Interviewer: The target is a bacterial DUF4325 domain-containing protein.

Target sequence: MKEMKLFSLTTSFAENKDLARDLRINEIAPALKNGKDVILDFEGVQAVTQSFIHALLSGLFREQGAVVLDKIKFKNCNENVKKIIEIVVDYMQESIS

Starting minibinder: FVNLRPASPARRRELGQFLLEQLMAMLGAGMSPPLPEGDDEDNRDYRRLMRYMERMIQDVLNQ

The predicted pose of the binder on its target:
């Protein structure tokens, strides 16, 4: 299991898509390839952009299949952050069907 | 934790309404979403996500 607290990297507004892409490539994807679950902890994060969440997850569903839904957990999200994650994941599930 | 199961029709309407409210707030503040630059695969996929979100908004407006 790999758990990452995003606030330490993003502060309260998570908008930097280059940071999100770096996290995906260097931390999330390798952990999934090693068979670990990934927990993304949004405590302290008040808002995210769609581009941040997209860059964080882009390609994982295509590369690793629907099993990604069982292995990535999103923790401590406020309601607005939840909605953005749901939108992006809903899009990504549609694109693999 | 966030529920990642496929959204029900009612939840999809809530998500579309949320997107519409965000768009209206952005336009009221005199802002517009920046268009992604470049032609790599991530930017092309993000444009597909933008169209998906536009469809969710349009579905709310058509109800």
């Amino acid at each position: 299991m790999k758990e990452m607290k995003l606030f330490s990297l993003t502060t309260s507004f998570a908008e930097n898509k280059d940071l999100a892409r770096d996290l995906r490539i260097n931390e999330i994807a390798p952990a999934l390839k090693n068979g670990k679950d990934v927990i993304l902890d949004f405590e302290g994060v008040q808002a995210v952009t769609q581009s941040f969440i997209h860059a964080l997850l882009s390609g994982l569903f295509r590369e690793q299949g629907a099993v990604v839904l069982d292995k990535i957990k999103f923790k401590n999200c406020n309601e607005n952050v939840k909605k953005i994650i749901e939108i992006v994941v809903d899009y990504m599930q549609e694109s693999i069907s | 934790f966030v529920n990642l199961r496929p959204a029900s029709p009612a939840r999809r309407r809530e998500l579309g309404q949320f997107l519409l409210e965000q768009l209206m707030a952005m336009l009221g503040a005199g802002m517009s979403p920046p268009l992604p630059e470049g032609d790599d695969e991530d930017n092309r996929d993000y444009r597909r996500l933008m169209r998906y979100m536009e469809r969710m908004i349009q579905d709310v407006l058509n109800q």

Designer: All structures and binding effects here are computed predictions that only experiments could confirm.

Interviewer: What do D45E and Y46K do in the binder's second helix?

Designer: They are predicted to impair binding, so the start remains the template. Glu45 keeps most contacts with target His54 and Tyr91, but Lys46 loses the tyrosine's packing against target Ser51 and His54 and sits near target Lys17, which may repel it. Binder Asp42 also loses its salt bridges.

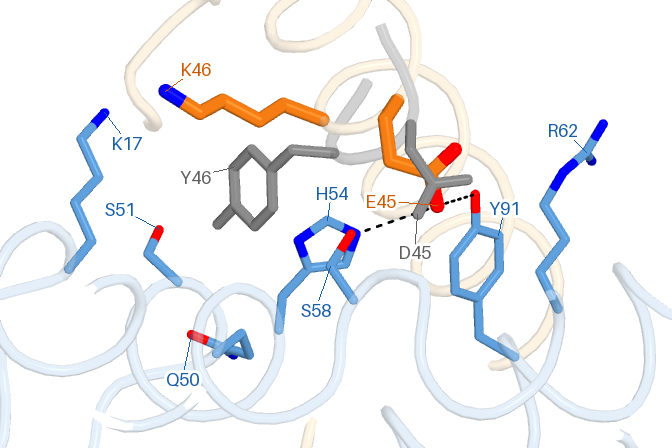
D45E and Y46K, old side chains gray and new orange, with target residues including Lys17, Ser51, His54 and Tyr91 in blue. Each close-up shows one of several predicted models, with close polar atoms joined by dashes; the description keeps to bonds found in a majority of the models.

Interviewer: And A7L and G38S in the loops, with N43D in the second helix?

Designer: Predicted affinity rises, and this variant becomes the template. Leu7 rests against target Asp90, which alanine only grazed, and Asp43 forms a salt bridge with target Lys17. Ser38 makes no lasting contact. Either new interaction could explain the gain.

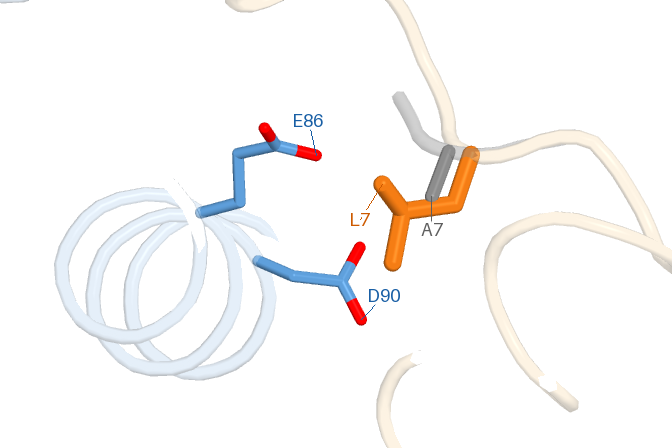
A7L beside target Glu86 and Asp90.

Interviewer: What about the loop substitutions N3D and P34E?

Designer: The variant outperforms the template in silico, and both are kept. The contacts don't explain why: binder position 3 still just brushes target Glu86, and position 34 has no stable partner.

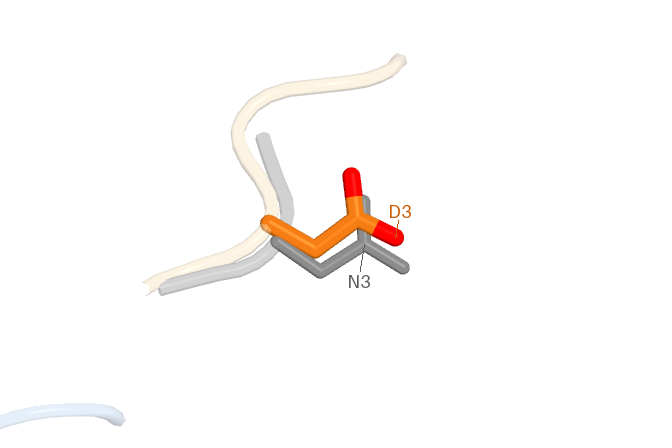
N3D, with no target residue near enough to draw.

Interviewer: How does L15Y fare in the first helix?

Designer: Predicted affinity falls, so leucine stays. Tyr15 keeps contact with target Lys83 and Ile87 and adds a hydrogen bond to Glu86. However, binder Val2, Arg11 and Phe18 lose contact with target Ile85, Glu79 and Ile87, respectively, which may outweigh that bond.

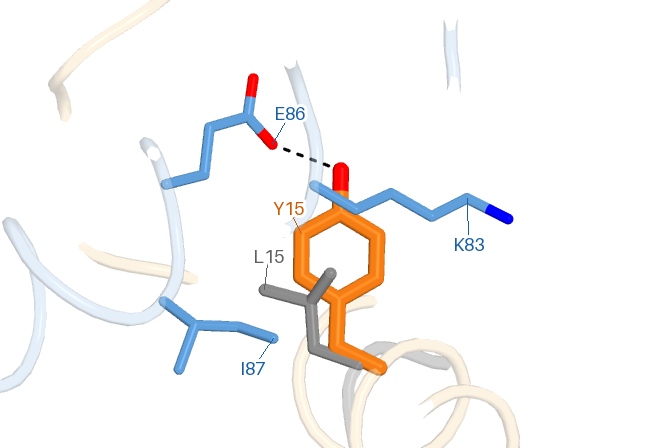
L15Y with target Lys83, Glu86 and Ile87.

Interviewer: What happens with F1Q, R13L and L49F?

Designer: They are predicted to improve binding, and all join the template. In the second helix, Phe49 retains leucine's contacts with target His54, Val88 and Tyr91 and also reaches Gln50 and Ile87. Terminal Gln1 only skims the target, and first-helix Leu13 has no partner, so fuller packing by the ring is the likeliest cause, though it isn't isolated.

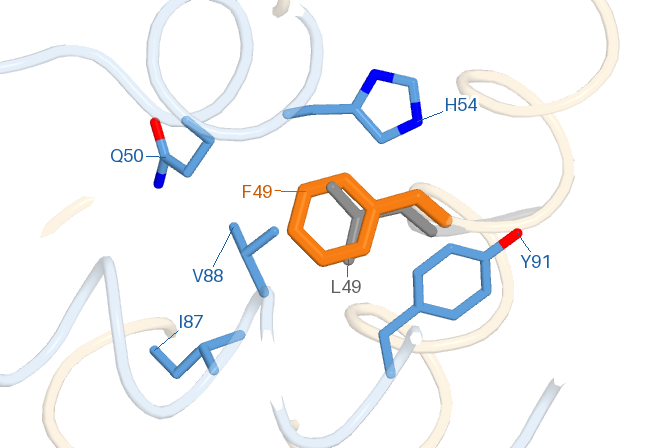
L49F among target Gln50, His54, Ile87, Val88 and Tyr91.

Interviewer: And R11Q in the first helix, together with F49H?

Designer: That pair underperforms in silico and is dropped. Gln11 loses arginine's salt bridge to target Glu86. His49 hydrogen-bonds to target Gln50, but its polar ring may suit the target's hydrophobic Ile87 and Val88 less well.

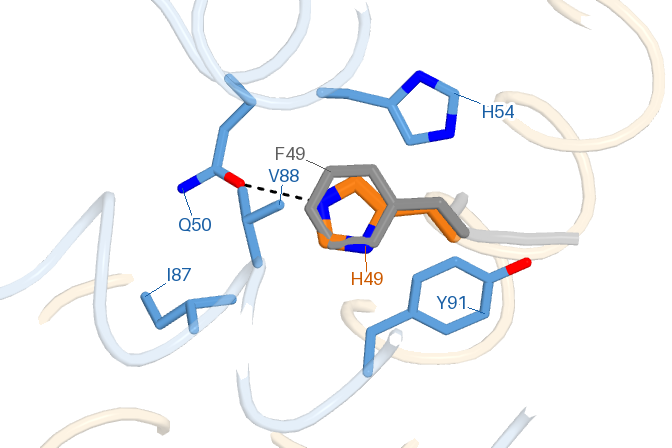
F49H with target Gln50, His54, Ile87, Val88 and Tyr91.

Interviewer: What comes of E34L and R55H?

Designer: Predicted affinity falls, leaving the template unchanged. In this template, the binder's loop residue Glu34 hydrogen-bonds to target Ser51, and its second-helix Arg55 pairs with target Glu94. Neither replacement holds a contact, so either loss could matter.

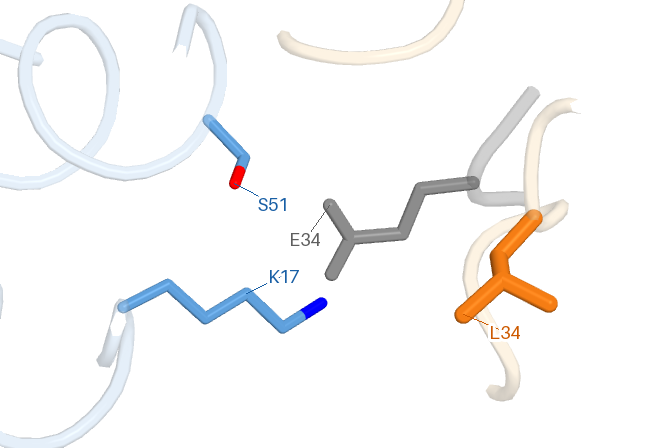
E34L with target Lys17 and Ser51.

Interviewer: How about M53L alone, in the second helix?

Designer: It is predicted to impair binding, so methionine stays. Both side chains touch target Gln50, but binder Asp42 loses its hydrogen bond to target Ser58, and Asp43 its bridge to target Lys17. Branched leucine may seat the helix differently.

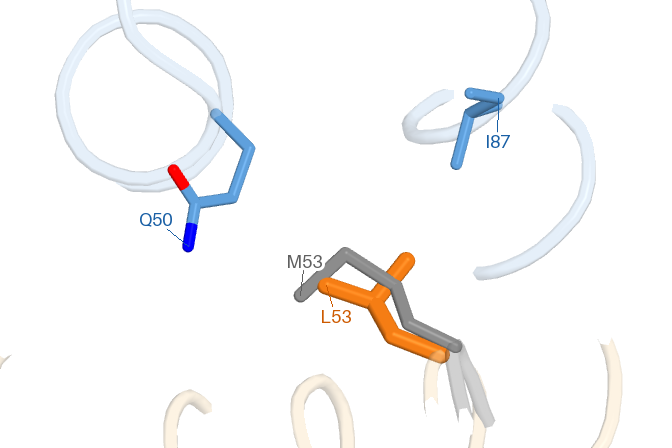
M53L near target Gln50 and Ile87.

Interviewer: What about V2A, E34N and D42E?

Designer: The variant underperforms in silico, and none is kept. In the opening loop, Ala2 makes a backbone hydrogen bond with target Phe74 but gives up valine's packing against target Phe74, Cys77, Lys82 and Ile85. Asn34 loses the bond to target Ser51. Second-helix Glu42 still pairs with target Arg21 and Arg24 but loses Ser58. The cost may be shared.

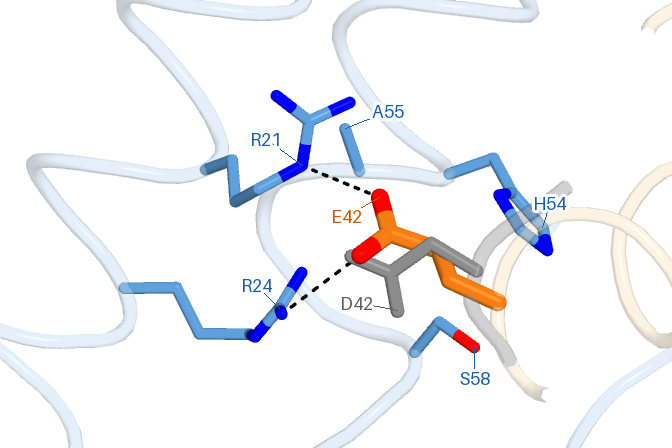
D42E with target residues including Arg21, Arg24 and Ser58.

Interviewer: And F18L with R55K?

Designer: Predicted affinity falls, and the template stands. From the first helix, Phe18 spans target Asn80, Lys83, Ile84 and Ile87, whereas the smaller leucine reaches only Lys83. Lys55, though still positive, fails to keep the bridge to target Glu94. Side-chain shape seems relevant at both sites.

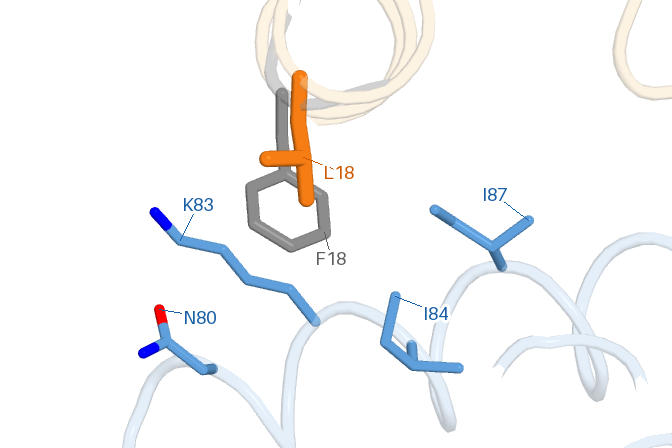
F18L with target Asn80, Lys83, Ile84 and Ile87.

Interviewer: What does L15Y do on the current template?

Designer: Here it is predicted to improve binding, and it is carried forward. Tyr15 again hydrogen-bonds to target Glu86, but now the binder's opening loop also gains backbone hydrogen bonds, from Asp3 to target Glu86 and from Leu4 to target Gln93. The two templates differ only by F1Q, R13L and L49F, so that background apparently changes how well tyrosine fits.

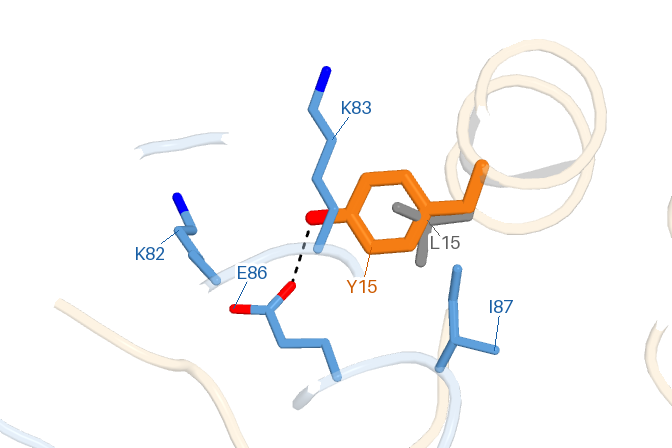
L15Y with target Lys82, Lys83, Glu86 and Ile87.

Interviewer: How do R5N, Y15G and F18D fare?

Designer: Predicted affinity falls sharply, and all are discarded. The binder's loop residue Arg5 had only a marginal contact, but Gly15 and Asp18 lose all the aromatic packing along the target helix from Asn80 to Ile87. The binder shifts position, plausibly because those rings anchored it.

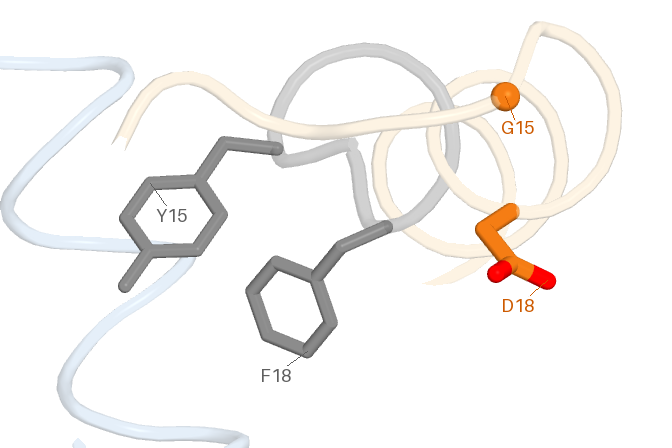
Y15G and F18D, with the old binder overlaid on the new pose and no target residue near enough to draw.

Interviewer: What about D43E, D45E and Y46W?

Designer: They are predicted to impair binding and aren't adopted. Trp46 adds contact with target Gln50, but Glu43 loses target Lys17 and Glu45 loses target His54. Glutamate preserves the charge, yet its extra length may misplace the carboxylate.

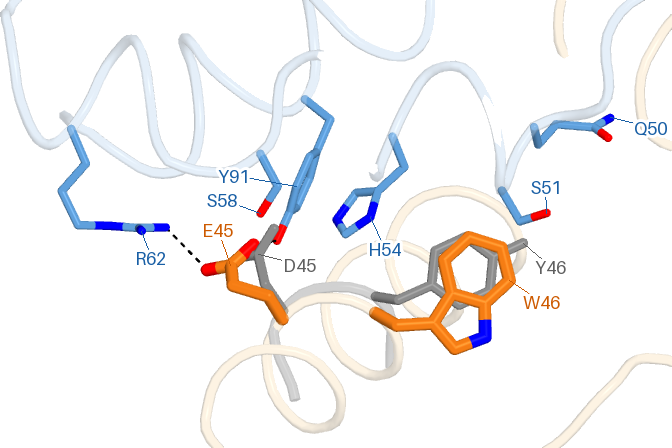
D45E and Y46W with target residues including Gln50, His54, Arg62 and Tyr91.

Interviewer: And Y15R by itself?

Designer: Arginine underperforms in silico, so tyrosine stays. Arg15 forms a salt bridge with target Glu86 and still touches Lys83 and Ile87, while binder Met56 loses target Ile87. A charge pair apparently doesn't make up for the ring.

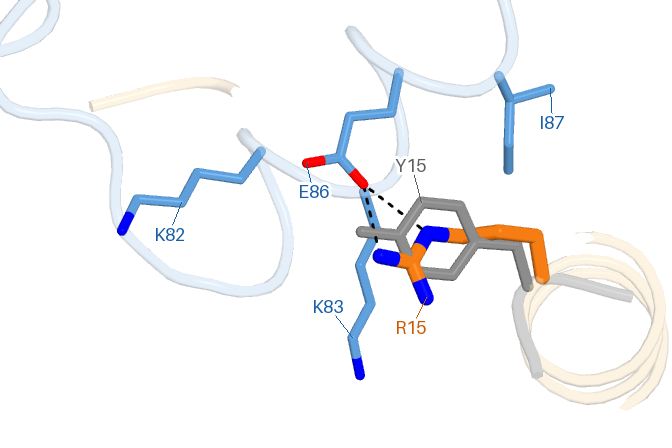
Y15R with target Lys82, Lys83, Glu86 and Ile87.

Interviewer: What does Y52W do in the second helix?

Designer: Predicted affinity falls, and the template keeps Tyr52. Tryptophan trades a hydrogen bond to target Asp90 for one to Glu94 and reaches Ile87. Binder Arg48 and Met56 lose their packing, suggesting that the larger ring disturbs its neighbors.

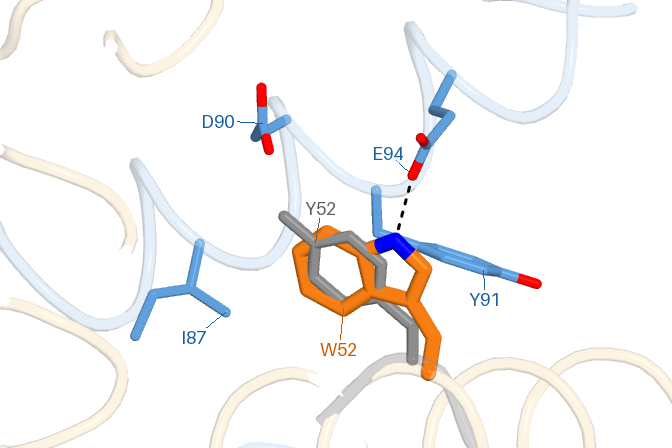
Y52W with target Ile87, Asp90, Tyr91 and Glu94.

Interviewer: How about R11M, L19Y and D45E?

Designer: This variant underperforms by a wide margin in silico and is set aside. Met11 cannot form the salt bridge to target Glu86, first-helix Tyr19 trades target Ile87 for Gln50, and Glu45 loses target His54 and Arg62. Several anchors go together, so no single substitution can be blamed.

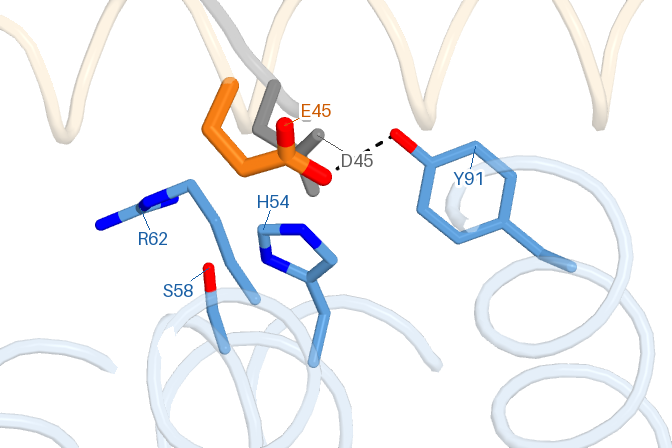
D45E with target His54, Ser58, Arg62 and Tyr91.

Interviewer: Which design is best overall?

Designer: The one carrying F1Q, N3D, A7L, R13L, L15Y, P34E, G38S, N43D and L49F. It far outperforms the start in silico, with a confidently predicted interface.

Final sequence: QVDLRPLSPARRLEYGQFLLEQLMAMLGAGMSPELPESDDEDDRDYRRFMRYMERMIQDVLNQ

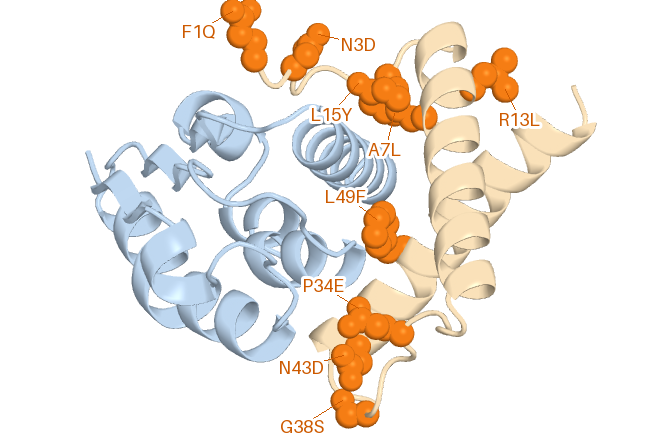
The final complex, target pale blue and binder pale orange, with side chains that differ from the start as orange spheres.

Interviewer: What does this target want from a binder?

Designer: The predictions favor aromatic rings along the target's helices: binder Phe18 against target Lys83 and Ile84, Phe49 against target Val88 and Tyr91, Tyr46 against target His54, and Tyr52 bonded to target Asp90. Binder Tyr15 suits target Glu86, though only in the later background. Binder Val2, Leu4, Leu19 and Met53 supply further hydrophobic packing.

They also favor matched charges: binder Asp42, Asp43 and Asp45 facing the target's Lys17, Arg21, Arg24 and Arg62, and binder Arg11 and Arg12 facing target Glu86 and Asp90.

In the binder, they disfavor Arg15, Trp52 and Leu53. Shrinking Val2 or Phe18, removing Arg11's charge and lengthening those aspartates also look unfavorable, although that evidence comes only from combined substitutions.